The target is the bacterial UPF0235 protein DDW17_04230.

Target sequence: MVKIALKVITNAKKREIKMEGSSLKIKLISSPGEGKANQELVNFLSSMFGVKKSEIKIIRGEKERKKLLSLPLDEEVFRRIIEKIQRLQ

Starting minibinder sequence: MAEKYIEKLYKIAEKNDEGVHKKLRGAGLEMLDDYEEGLFSEEDAKLLFSIREELIKEANERDENQ

Co-folded model of the target and the binder:
């Protein structure tokens, strides 16, 4: 289980994920409505990291751009995945 | 090279066992390693990853319908 600090940017041209220091910066296409943005965020992370959507939890900041999430991965596995998928973007 | 991964991804998704997310994640890591080694074009790598993303989405939808 890894806990990840991230910042969400909505209304982006395309989805994007980037590690900035110890936190993630995530661009989503979704327009206003935090329910829509949170759904897109969870779907995006599930697809990128290959984890069950139901096992992703928003621990803090449900209504804020800066959030704390929990993913069902070891920290080492998480870091391997993010490093590699950034290169593909 | 891309055809082998397409076949692997669809076999994992078709079986759809309890390990489907972990297996799709593992295949994704293998594809990314091969891409870093120069074995795929960027276009092929993006296509393969988009297929994997869709299969993960479908696995999640099946979970939600149970």
């Amino acid at each position: 289980m890894v806990k990840i600090a991230l910042k969400v940017i909505t209304n982006a041209k395309k989805r994007e994920i980037k590690m900035e220091g110890s936190s993630l910066k995530i661009k989503l296409i979704s327009s206003p409505g935090e329910g829509k943005a949170n759904q897109e965020l969870v779907n995006f992370l599930s697809s990128m990291f290959g984890v069950k959507k139901s096992e992703i939890k928003i621990i803090r900041g449900e209504k804020e751009r800066k959030k704390l999430l929990s993913l069902p991965l070891d920290e080492e596995v998480f870091r391997r995945i993010i490093e590699k998928i950034q290169r593909l973007q | 090279m891309a055809e082998k991964y397409i076949e692997k991804l669809y076999k994992i998704a078709e079986k759809n066992d309890e390990g489907v997310h972990k297996k799709l994640r593992g295949a994704g890591l293998e594809m990314l390693d091969d891409y870093e080694e120069g074995l795929f074009s960027e276009e092929d790598a993006k296509l393969l990853f988009s297929i994997r993303e869709e299969l993960i989405k479908e696995a999640n939808e099946r979970d939600e319908n149970q």

All structures and binding effects described here are computed rather than measured.

## Mutant 1: E53D+I56L

In the binder's third helix, E53 lies against target S47 and M48, and I56 against target S47 and G50. Introduced into the baseline (the best design so far, initially the starting sequence), E53D+I56L produces a large predicted loss in binding. L56 keeps the same partners, while D53 hydrogen-bonds to S47 but leaves M48. Binder contacts with target I85 and L88 also thin out. The shorter acid may cover this surface poorly, although neither substitution is isolated.

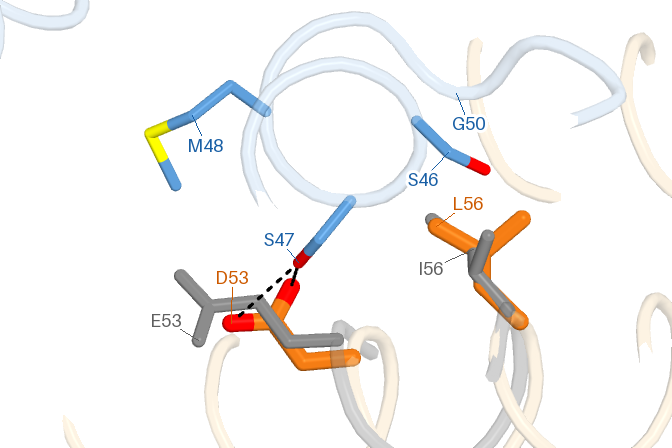
E53D+I56L beside target S46, S47, M48 and G50, with old side chains in gray, new ones in orange and target residues in blue. Here and below, any dashes link polar atoms that lie close in one sampled model; some don't hold up in repeat predictions, and the text doesn't count them.

## Mutant 2: E53R

E53R reverses the charge of the binder residue touching target S47 and M48. Computationally, this mutant binds unfavorably compared with the baseline. R53 retains both partners, but contacts shift along the second helix, and the salt bridge from binder D33 to target K84 disappears. The longer, positive side chain may disturb how the helices sit on the target.

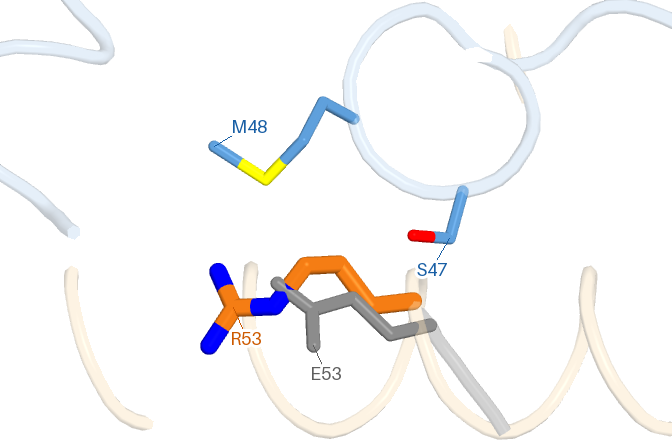
E53R with target S47 and M48.

## Mutant 3: I56H

I56H places a polar ring where the binder meets target S47 and G50. Per the model, binding moves sharply downward. H56 touches G50 but not S47, and binder F49 loses target I85. A flat imidazole probably fits this patch less well than branched, nonpolar isoleucine.

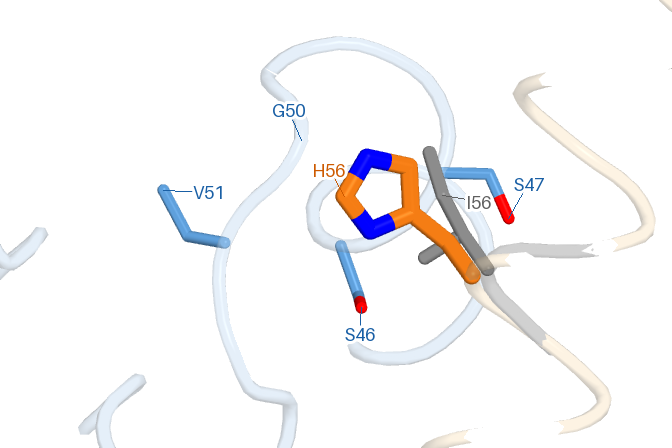
I56H with target S46, S47, G50 and V51.

## Mutant 4: L32I

Binder L32, in the second helix, rests against target K84 and L88. L32I produces a predicted loss in binding. I32 reaches only K84, and neighboring binder D33 loses its salt bridge. Branching closer to the backbone likely costs the reach needed for L88.

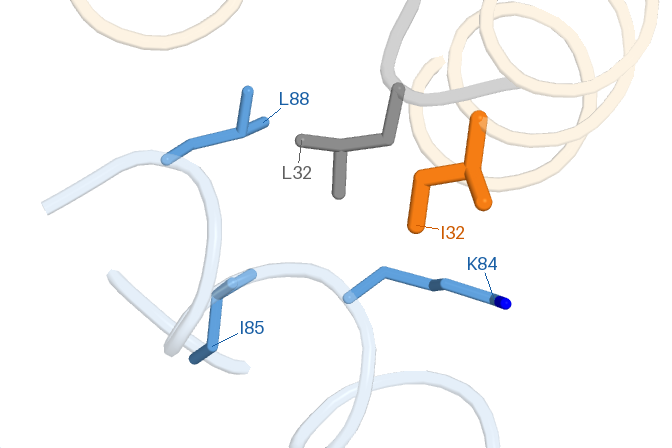
L32I with target K84, I85 and L88.

## Mutant 5: H21S+L29S

In the binder's second helix, H21 contacts target V51 and K52, and L29 contacts target I81. Computationally, H21S+L29S binds much less favorably than the baseline. No reliable bound arrangement emerges. The small, polar serines plausibly remove too much packing surface, but their separate effects are unknown.

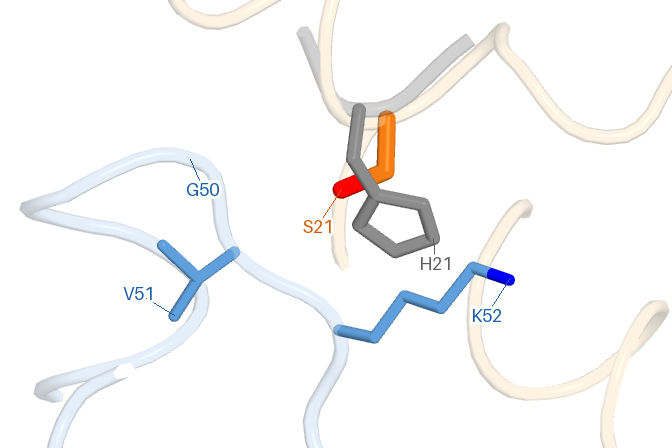
H21S, with the mutant laid onto the baseline pose, near target G50, V51 and K52.

## Mutant 6: E18K

Binder loop residue E18 only grazes target K52. After E18K, modelled binding moves neither up nor down. K18 makes no persistent target contact, suggesting that this position is peripheral. Binder F49 loses target I85 here too, so that loss alone need not be costly.

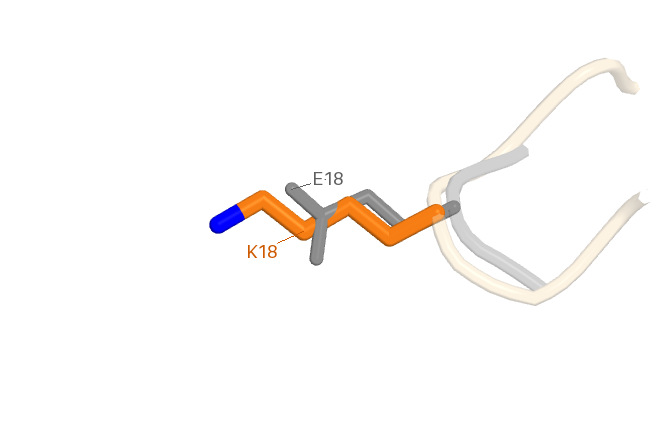
E18K, with no target residue close enough to draw.

## Mutant 7: R25E+E42L

Binder R25, in the second helix, lies against target F49, G50, L73 and I81 and hydrogen-bonds to the G50 backbone. Binder E42, in the third, has no stable target contact. R25E+E42L produces a large predicted loss in binding. The mutant cannot be placed on the target with confidence. Removing the well-connected arginine is the likelier cause, though this pair does not isolate it.

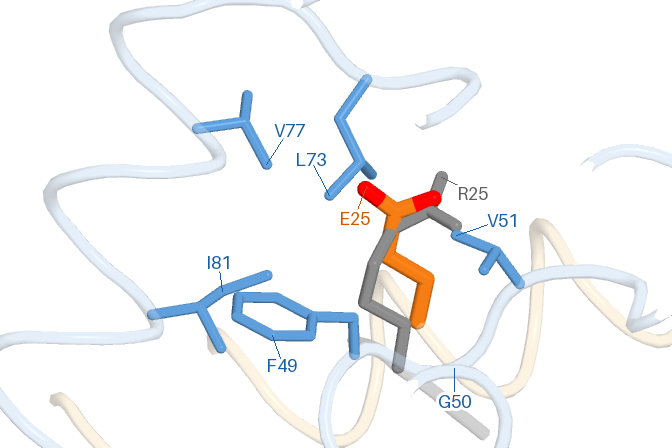
R25E with target F49, G50, V51, L73, V77 and I81.

## Mutant 8: H21Y+A45L

Binder H21 touches target V51 and K52, while A45, in the third helix, just brushes target L88. Computationally, H21Y+A45L binds comparably to the baseline. Y21 preserves the histidine's contacts, and binder D63 gains a salt bridge to target K52. L45 engages L88, but binder K46 and F49 lose it, and F49 also leaves I85. The gains and losses may cancel.

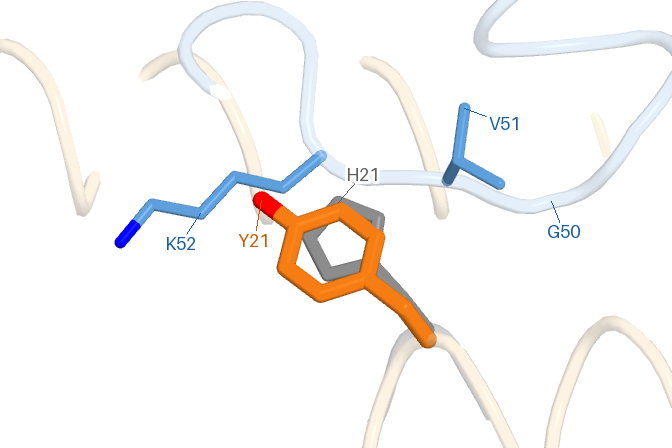
H21Y with target G50, V51 and K52.

## Mutant 9: L39K+E43K

Neither binder L39, in a loop, nor E43, in the third helix, contacts the target consistently. Per the model, binding after L39K+E43K moves upward, and this mutant becomes the baseline. Both lysines also stay clear of the target, so contacts do not explain the gain. An effect on the binder's own fold is possible, and neither substitution can be credited alone.

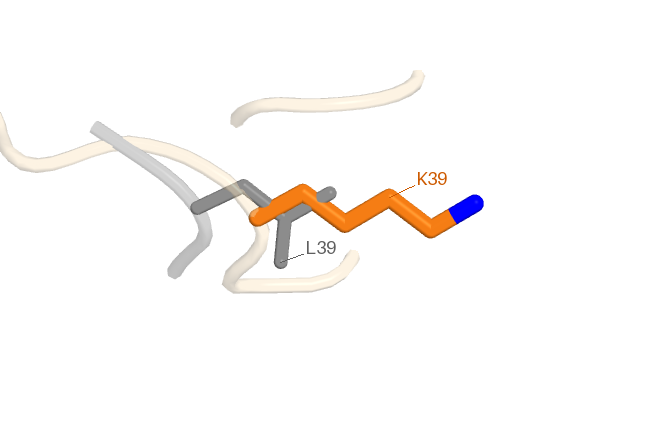
L39K, with no target residue close enough to draw.

## Mutant 10: R25E

R25E alone replaces the binder arginine spanning target F49, G50, L73 and I81. Introduced into the new baseline, it produces a large predicted loss in binding. E25 only skims G50, L73 and V77, and binder D33, F49 and R52 lose contacts elsewhere. Glutamate is shorter and cannot donate a hydrogen bond to the G50 backbone, which probably removes an anchor and could also account for mutant 7.

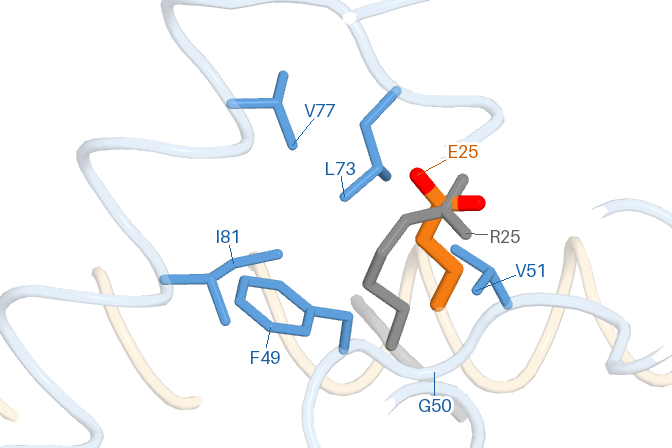
R25E with target F49, G50, V51, L73, V77 and I81.

## Mutant 11: D33M

Binder D33, in the second helix, forms a salt bridge with target K84. Computationally, D33M binds far less favorably than the baseline. The model finds no dependable placement for the binder. Uncharged methionine cannot pair with K84, suggesting that the negative charge helps position this helix.

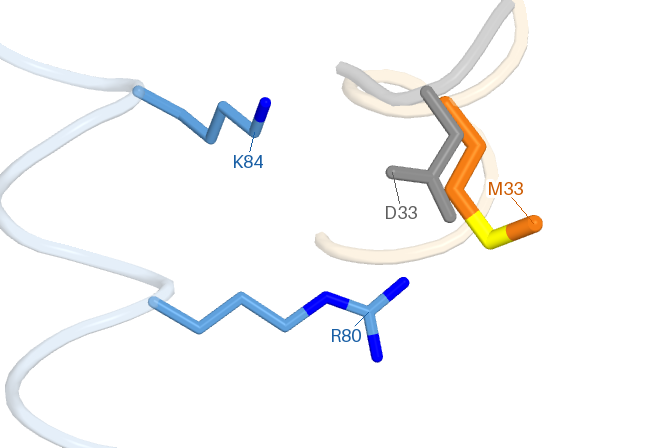
D33M with target R80 and K84.

## Mutant 12: E64D

Binder E64, at the end of the third helix, forms a salt bridge with target K53. With E64D, modelled binding stays level. D64 retains the bridge, presumably because the flexible lysine accommodates a shorter acid.

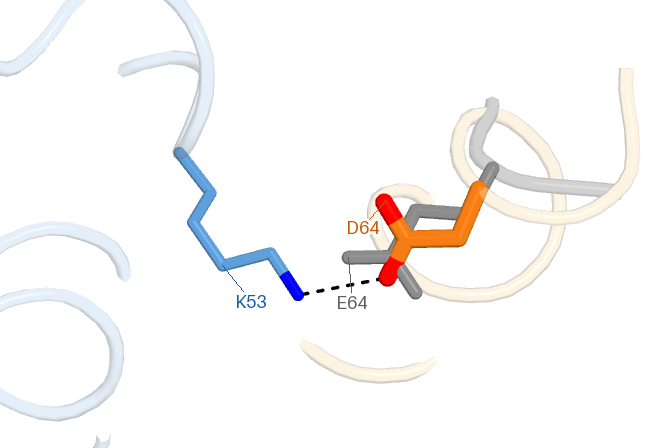
E64D with target K53.

## Mutant 13: E18K

E18K, at the binder loop position that grazes target K52, is now tested alongside K39 and K43. It produces no net change in predicted binding. K18 again has no lasting target contact, consistent with a minor role.

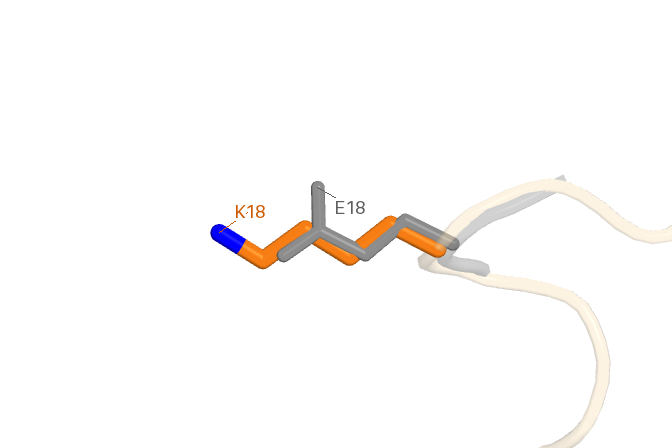
E18K, with no target residue near enough to show.

## Mutant 14: L29F

L29F enlarges the binder side chain resting on target I81. Computationally, this mutant binds much less favorably than the baseline. F29 reaches target V77, R80, I81 and K84, but the binder's third helix loses contacts with M48, I85 and L88. The bulky ring may wedge that helix away, outweighing the added local contact.

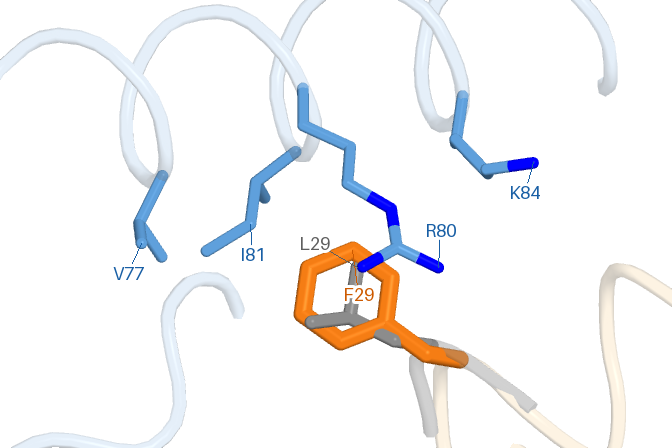
L29F with target V77, R80, I81 and K84.

## Mutant 15: E18M+D63E

Binder E18 and D63, the latter late in the third helix, both touch target K52 only lightly. After E18M+D63E, modelled binding neither rises nor falls. M18 remains marginal, and E63 hydrogen-bonds to target S54. A bond at this edge of the interface probably adds little over hydrogen bonding to water.

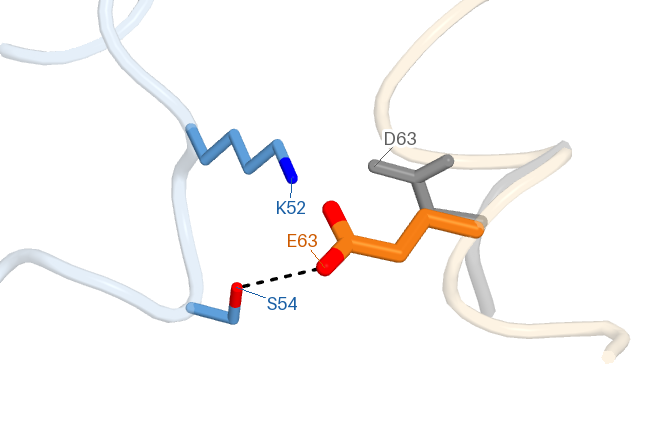
D63E with target K52 and S54.

## Mutant 16: D33Q+I56N

Binder D33 pairs with target K84, and I56 covers target S47 and G50. D33Q+I56N produces a large predicted loss in binding. Q33 trades the salt bridge for a hydrogen bond to target R80. N56 keeps G50 and hydrogen-bonds to the side chain and backbone of target S46, but leaves S47. The new bonds apparently fail to replace the lost charge and nonpolar contact, and either substitution could be responsible.

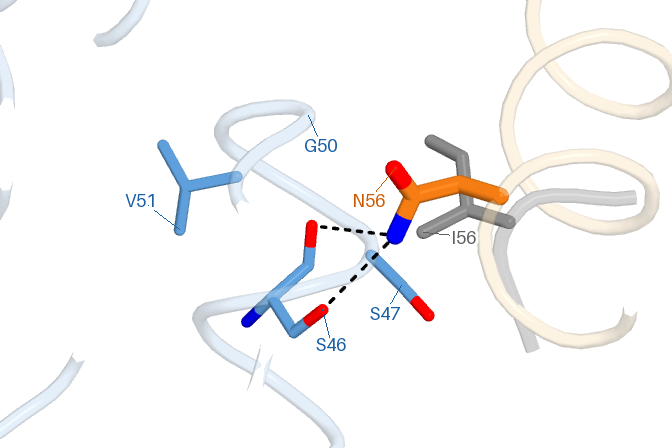
I56N with target S46, S47, G50 and V51.

## Mutant 17: R52K

Binder R52, in the third helix, hydrogen-bonds to the backbone of target S47 and M48. Computationally, R52K binds favorably compared with the baseline and is carried forward. Binder K52 keeps these bonds, and binder L29 gains contact with target K84. The compact amine may let the helices settle more closely while still satisfying the backbone carbonyls.

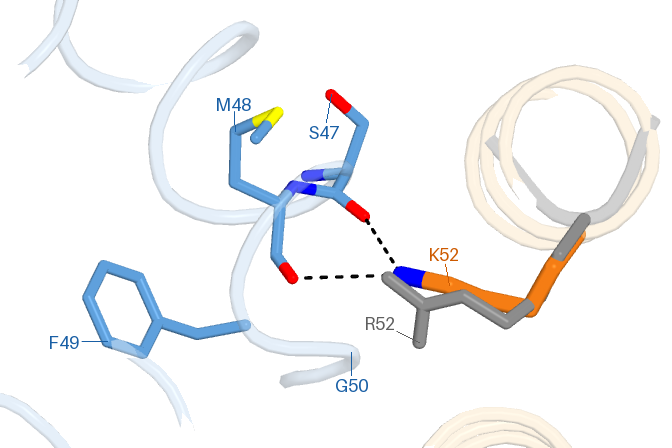
R52K with target S47, M48, F49 and G50.

## Final design and target preferences

The best design carries L39K+E43K+R52K. It has a confidently modelled interface and is predicted to bind far better than the starting binder.

Final sequence: MAEKYIEKLYKIAEKNDEGVHKKLRGAGLEMLDDYEEGKFSEKDAKLLFSIKEELIKEANERDENQ

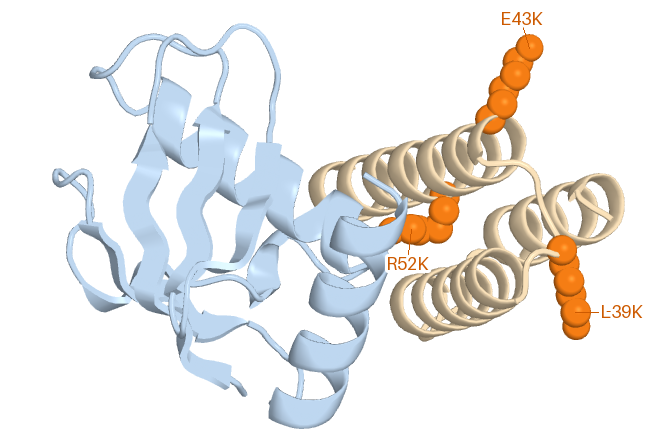
The final complex, with the target in pale blue, the binder in pale orange and side chains differing from the start as orange spheres.

The predictions favor a binder that reaches the target backbone at S47, M48 and G50 with positively charged hydrogen-bond donors: arginine at binder position 25 and lysine at 52. Nonpolar contacts need a close match in shape, with leucines at binder 29 and 32 against target I81, K84 and L88, and isoleucine at 56 over target S47 and G50. Binder F49, Y35 and K46 also cover target L88, and N60 hydrogen-bonds to target S46, but these positions are untested.

Acids suit the target's basic residues. Binder D33 appears important opposite K84, the untested E36 pairs with K84 and R87, and either acid at binder 64 serves K53. Glutamate is the preferred residue among those tried at binder 53. Position 21 accepts histidine or tyrosine, 18 and 63 appear tolerant, and lysines at 39 and 43 are favored together without touching the target.

The predictions disfavor an acid at binder 25, a neutral residue at 33, arginine at 53, phenylalanine at 29, isoleucine at 32, a polar side chain at 56, and paired serines at 21 and 29. Extra local contacts bring no predicted benefit when they displace existing ones.